Researcher: The target is 6-carboxy-5,6,7,8-tetrahydropterin synthase from Staphylococcus.

Target sequence: MTKFDYVRPPQHFARHHKTLIVIKHYAFTCDNRVYFSDTRYVDLEQHTYQLEVELWSKTDDQGMAVDFKEIDAVYNHYLAPKLEGQLINDTLPEMNTTVENIAHWIWQQFHAHLPEGVSLNTITLFETPDQGTKLTRNIMAQ

Starting minibinder: EYVTEGELERAFAKRMALRAIVLKLIAAVDATAGDEKLGARVYAKWQAWNKLYVPARQTFNKAKRIYDRQQRQ

The predicted pose of the binder on its target:
Amino acid sequence: MTKFDYVRPPQHFARHHKTLIVIKHYAFTCDNRVYFSDTRYVDLEQHTYQLEVELWSKTDDQGMAVDFKEIDAVYNHYLAPKLEGQLINDTLPEMNTTVENIAHWIWQQFHAHLPEGVSLNTITLFETPDQGTKLTRNIMAQ
Amino acid sequence: EYVTEGELERAFAKRMALRAIVLKLIAAVDATAGDEKLGARVYAKWQAWNKLYVPARQTFNKAKRIYDRQQRQ
């Protein structure tokens, strides 16, 4: 029993658009060795990245877009364990772990695991508050 | 500050033992992604072991920097 017991569903569920963009933000902190050459590198310890994900989502008969918990499940199962608290040189594919290559890997994980009716529009990955890379559907279609 | 070769070796061994556990758990999280109950248990286990691994890695990294500085003198 709640104080909402007198509230009733609307007679019609209004629906303005069949598709819209939904947005999720994630942050992860990791250790990362980044190479400038075979012998020159920088070690980033406990470095925090900011990730913004924009997705196309269809709305259902009630006007509801994708449940954000489904997006979080993809992040939490396929991305976070390889990123959070890790030395990402150990956990990501063999590559130079630049912000650009990390962003490409992130795109591939979401692309591979998002539920039907949801697709990536844009990923933005900030390596610092003012520096980052952006991947879009058009860029990745090449 | 000073680090013996033995101290460095023990820090490395601890880091690597925890790394092996954590990497296995990362693979297990992937494998259980489709099972809500089992996946949640495996994820919690990964979190618990990762809380041990992160400080062990930091301890080794600090010890290695000190040891390397000692060798250059």

Modeller: All structures and binding changes here are computed rather than measured, reflecting how a structure prediction model rates each mutant's interface.

Researcher: What happens with V29Y, N61S and R65N together?

Modeller: That mutant is predicted to be severely damaging. In the starting binder, Val29 on helix 1 rests against target His77 and Pro81. On helix 2, Asn61 grazes target Asp31 and Glu45, and Arg65 forms a salt bridge with that glutamate. The mutant cannot be placed reliably on the target. Crowding by tyrosine or loss of the charge pair could be responsible, but their effects cannot be separated.

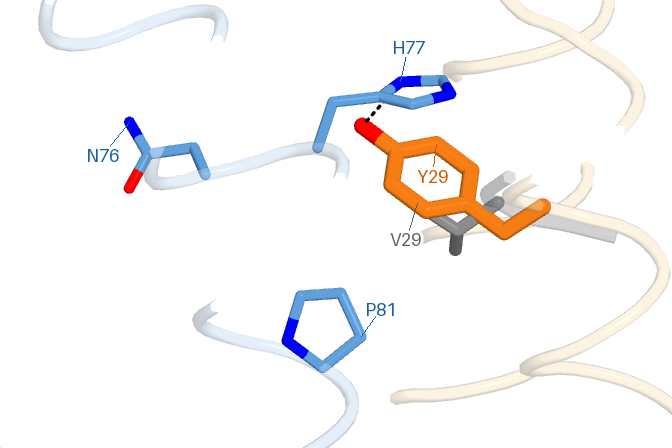
V29Y near target Asn76, His77 and Pro81, with the old side chain gray, the new one orange and target residues blue. Throughout, dashed lines are the polar contacts of just the one model drawn; only those that persist from model to model count as bonds in the text.

Researcher: What about K24G?

Modeller: It is predicted to be advantageous, and becomes the best design so far. Neither lysine nor glycine at this helix 1 position makes a lasting contact with the target, so the contacts don't explain the gain.

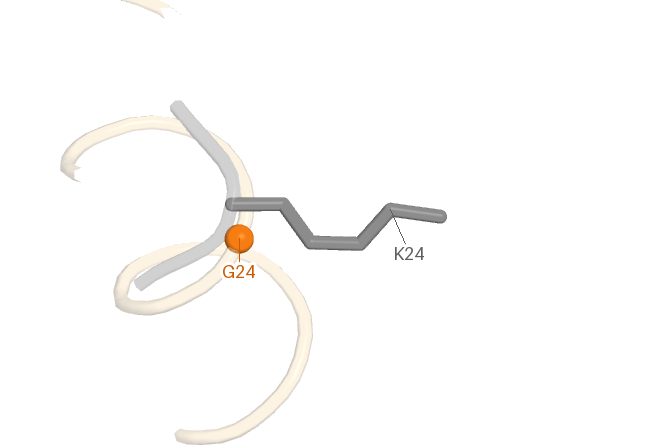
K24G, with no target residue near enough to draw.

Researcher: And adding R19N, V54S and N61F?

Modeller: Together they are predicted to be highly damaging. Binder Arg19, on helix 1, pairs with target Asp90, while Val54 and Asn61, on helix 2, lie against target Gly85 and Glu45 respectively. The mutant has no dependable bound arrangement, and no single substitution can take the blame.

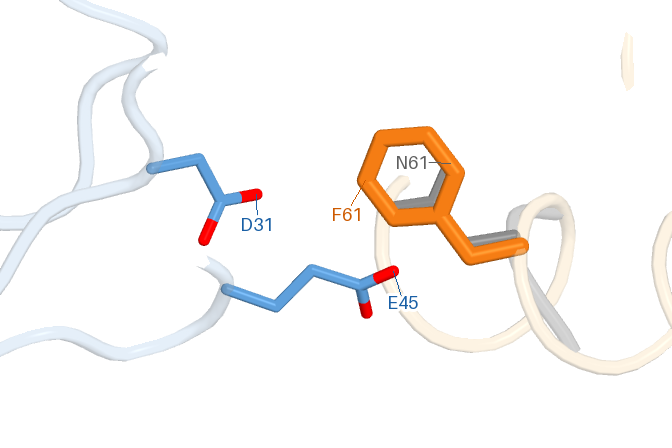
N61F overlaid on the earlier design's pose, beside target Asp31 and Glu45.

Researcher: How does R19A fare alone?

Modeller: This is predicted to be very damaging, leaving the binder's placement uncertain. Alanine has neither the reach nor a polar group to engage target Asp90 as arginine does, which probably accounts for the loss.

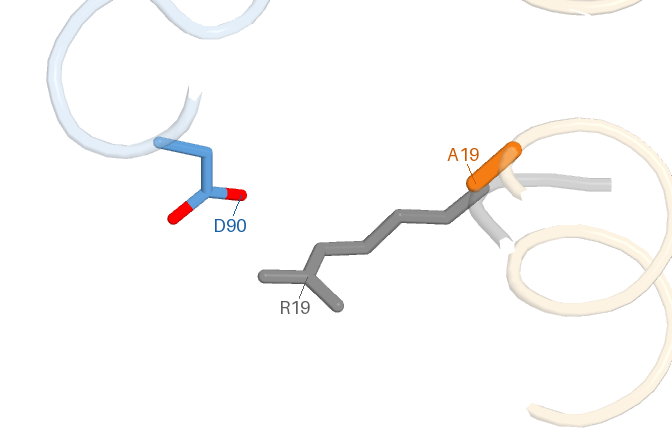
R19A beside target Asp90.

Researcher: What does W46M do?

Modeller: It is predicted to be strongly damaging. Binder Trp46, on helix 2, covers target Ala80 and Pro81, whereas methionine keeps only Pro81. Binder Ile26, Val29 and Tyr43 also lose touch with target Pro81, His77 and Asn76 respectively. New contacts from binder Asn50 to the target's Gly85 backbone and binder Arg57 to target Leu87 don't compensate. The broad indole ring seems to help seat this whole patch.

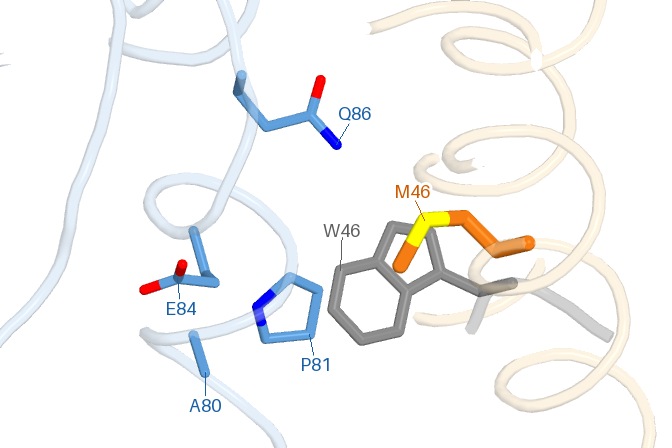
W46M with target Ala80, Pro81, Glu84 and Gln86.

Researcher: And R57M?

Modeller: Methionine there is predicted to be severely damaging. Binder Arg57, on helix 2, forms a salt bridge with target Asp31, hydrogen-bonds to the target's Gly85 backbone and leans on target Gln86. Methionine is long but lacks the charge and hydrogen-bond donors, which may be why no convincing complex emerges.

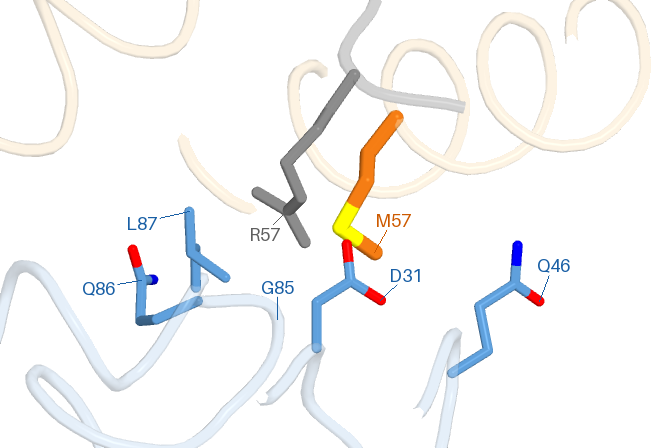
R57M with target Asp31, Gln46, Gly85, Gln86 and Leu87.

Researcher: What is the prediction for A27P?

Modeller: The substitution is predicted to be highly damaging, with no trustworthy placement. Binder Ala27 has no regular partner on the target, but it sits in helix 1 among residues that do. Proline lacks a backbone amide hydrogen and probably distorts that helix.

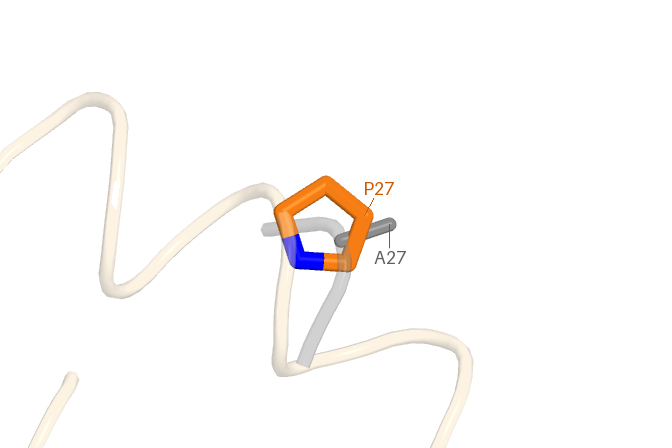
A27P, with no target residue within drawing range.

Researcher: How about R57S?

Modeller: It is predicted to be very damaging, and the binder has no clear position on the target. Serine can hydrogen-bond, but it is uncharged and presumably too short to span target Asp31 and Gly85 as arginine does.

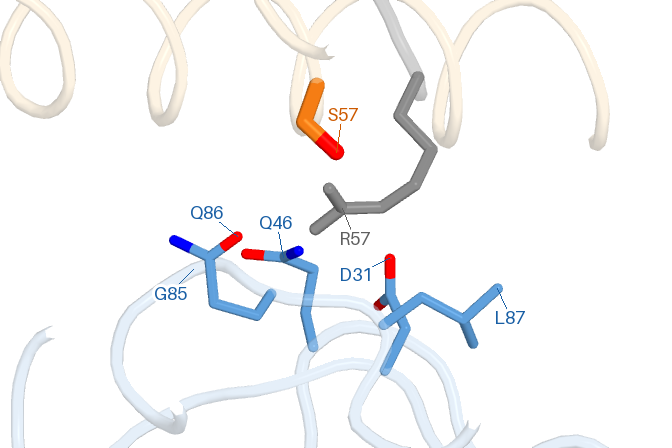
R57S with target Asp31, Gln46, Gly85, Gln86 and Leu87.

Researcher: What comes of D30E?

Modeller: This one is predicted to be advantageous, and joins K24G in the best design so far. On helix 1, glutamate keeps aspartate's salt bridge to target Lys82 and also settles against target Tyr78. Binder Val29 picks up target Pro81 and binder Trp46 picks up target Glu84, though binder Asn61 leaves target Glu45. The extra methylene plausibly adds packing while preserving the charge pair.

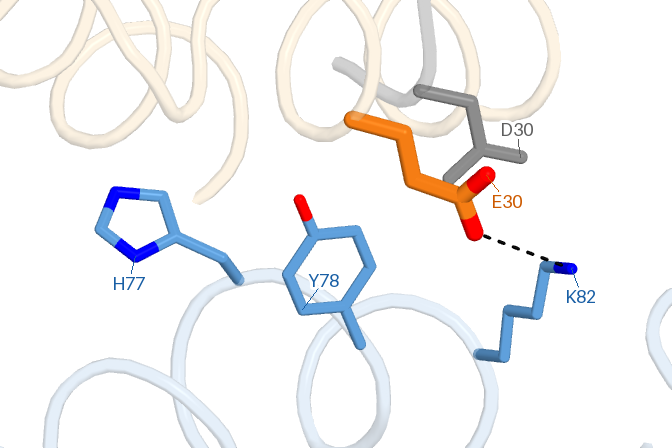
D30E with target His77, Tyr78 and Lys82.

Researcher: And A48S?

Modeller: It is predicted to be tolerated, with essentially no change. Neither residue at this helix 2 position consistently meets the target, so an added hydroxyl probably matters little. It isn't carried forward.

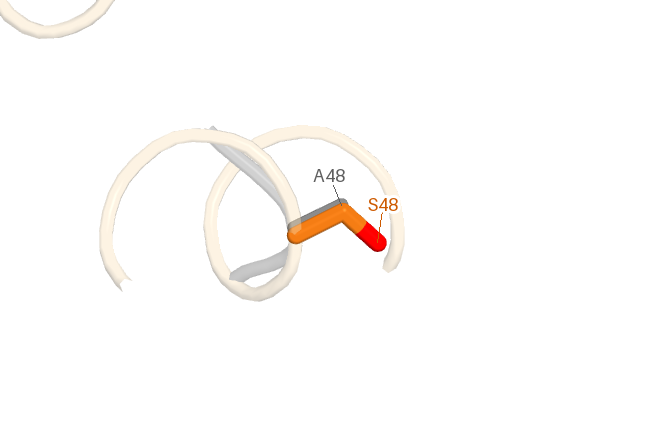
A48S, with no target residue close enough to show.

Researcher: What happens with R15Y?

Modeller: Tyrosine is predicted to be strongly damaging there, leaving the complex ill-defined. Binder Arg15, on helix 1, only brushes target Leu87, so its contacts hardly explain so large a loss. The missing positive charge or the ring's bulk might matter.

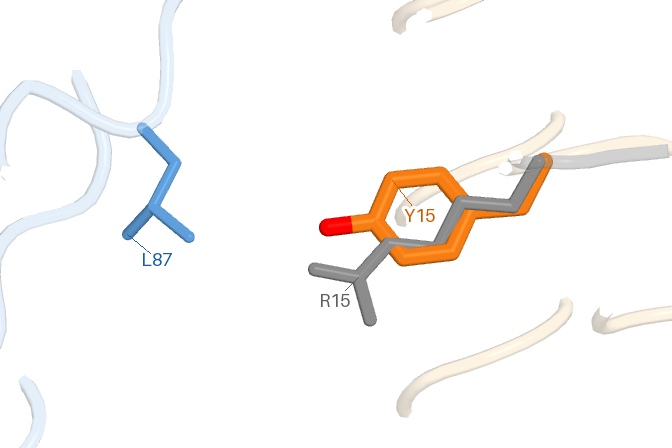
R15Y overlaid on the earlier design's pose, beside target Leu87.

Researcher: How does A33V compare?

Modeller: It is predicted to be tolerated, about level with the best design so far, and is not kept. Both residues nestle against target His77 and Tyr78 from the binder's loop. Binder Tyr43 gains a hydrogen bond to the target's Asn76 backbone and a contact with target His77, while binder Val29 and Trp46 lose target Pro81 and Glu84 respectively. These changes appear to cancel.

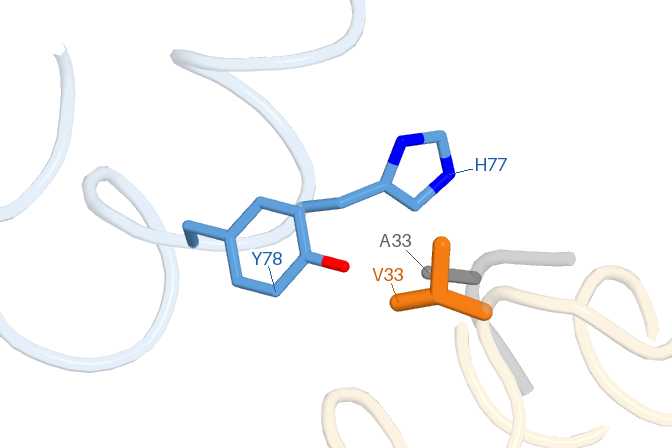
A33V with target His77 and Tyr78.

Researcher: What about R19S?

Modeller: That is predicted to be severely damaging. Binder Arg19 both lies against target Asp90 and pairs with its charge, whereas serine makes no persistent target contact. It is probably too short to reach.

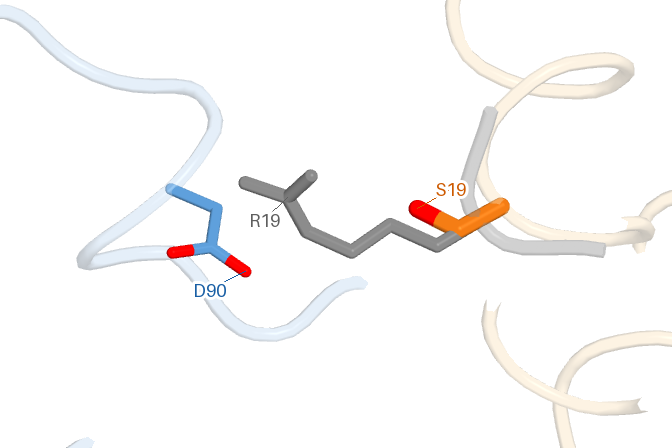
R19S beside target Asp90.

Researcher: And R19K?

Modeller: Lysine is predicted to be highly damaging as well. It keeps the positive charge, yet loses target Asp90 without finding another stable partner, and the binder shifts position. This suggests that the geometry of the side chain's hydrogen-bonding group matters more here than charge alone.

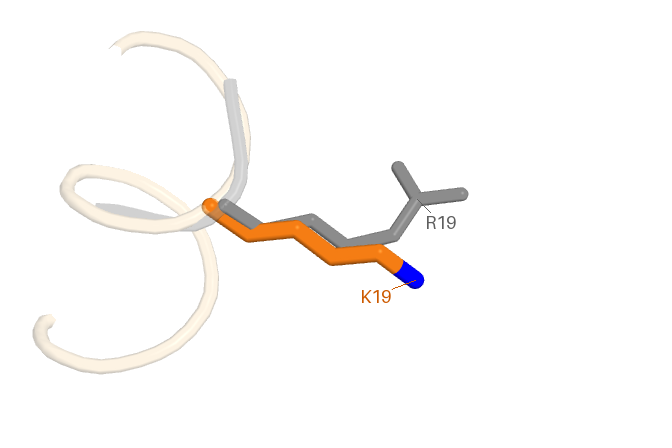
R19K with the old binder overlaid on the new pose and no target residue near enough to draw.

Researcher: What do R19Q, K45E and Q58A do together?

Modeller: The combination is predicted to be advantageous, and all three enter the best design so far. Binder Gln19 hydrogen-bonds to target Asp90, and binder Arg15 takes over the salt bridge to it. On helix 2, position 45 has no lasting target contact before or after, Ala58 gives up glutamine's hydrogen bond to target Gln46, and Arg57 adds packing against target Asp31. Keeping Asp90 engaged may distinguish this from the other mutants at binder position 19, but no substitution can be credited individually.

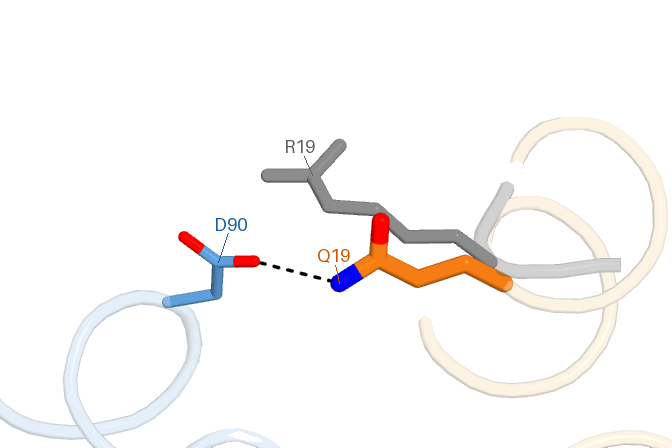
R19Q beside target Asp90.

Researcher: How does R57D fare?

Modeller: It is predicted to be very damaging, with no reliable bound structure. Aspartate cannot reproduce arginine's bonds to target Asp31 and the Gly85 backbone, and it may repel Asp31. As with methionine and serine, the missing guanidinium group is the likely problem.

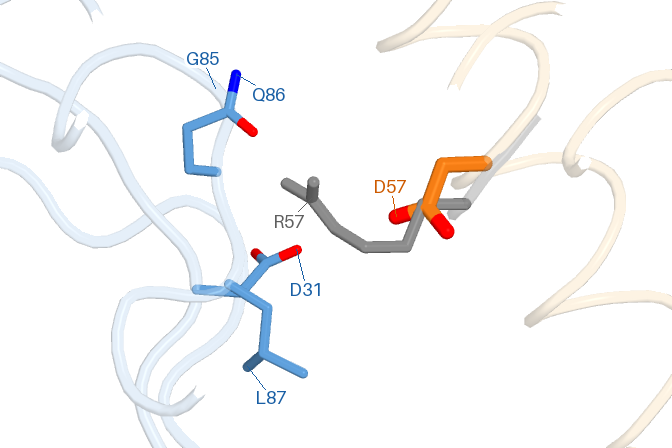
R57D with target Asp31, Gly85, Gln86 and Leu87.

Researcher: And F12Y, E30T and Y43K?

Modeller: This mutant is predicted to be strongly damaging. Binder position 12, on helix 1, has no consistent target contact either way. Binder Thr30 still meets target Tyr78 but lacks the salt bridge to target Lys82. On helix 2, Lys43 only skims target Asn76, where tyrosine sits snugly. Either loss could contribute, and neither is isolated by this mutant. A new contact between binder Arg57 and target Leu87 doesn't offset them.

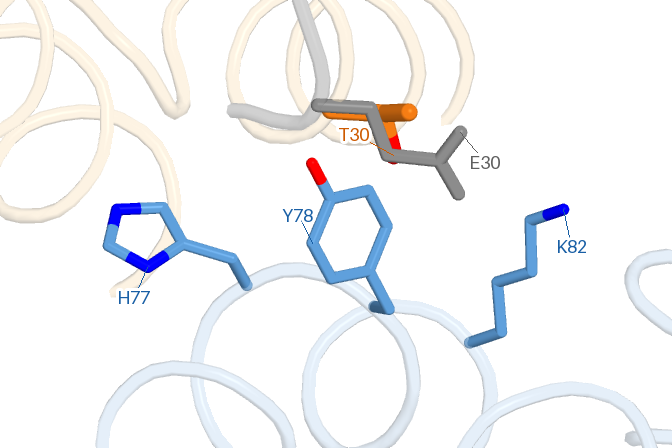
E30T with target His77, Tyr78 and Lys82.

Researcher: Which design is best overall?

Modeller: The one carrying R19Q, K24G, D30E, K45E and Q58A. Its interface is confidently modelled, and its predicted binding is far better than the starting design's.

Its sequence: EYVTEGELERAFAKRMALQAIVLGLIAAVEATAGDEKLGARVYAEWQAWNKLYVPARATFNKAKRIYDRQQRQ

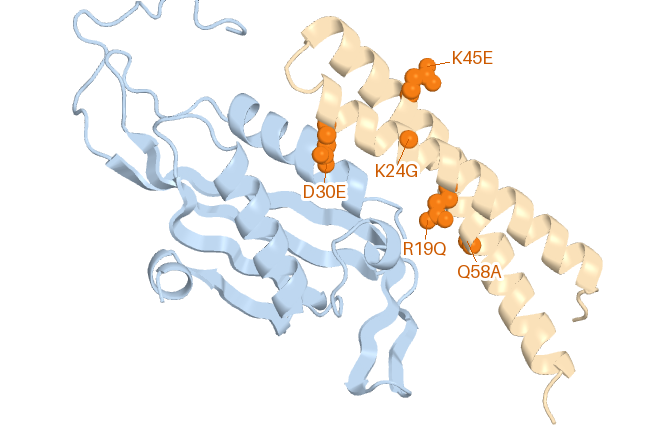
The final complex, with the target pale blue, the binder pale orange and side chains that differ from the start as orange spheres.

Researcher: What does this target want from a binder?

Modeller: The predictions favor a nonpolar patch over the target's helical stretch from Asn76 to Lys82, supplied by binder Ile26, Val29, Ala33, Tyr43 and Trp46. Position 46 prefers the large aromatic ring to methionine, while position 33 accepts alanine or valine.

Around that patch, they favor polar side chains with enough reach. Binder Glu30 serves target Lys82 and Tyr78, and binder Arg57 links target Asp31, Gly85 and Gln86. Target Asp90 appears to need a partner, either binder Arg19 or Gln19 together with Arg15. Binder Asn50 hydrogen-bonds to target Glu84 and Gln86, and binder Val54, Asn61 and Arg65 meet target Gly85, Asp31 and Glu45 respectively, though their individual importance is unresolved.

The predictions argue against alanine, serine or lysine at binder position 19, tyrosine at 15, proline at 27 within helix 1, and trading Arg57 for a nonpolar, short or acidic side chain.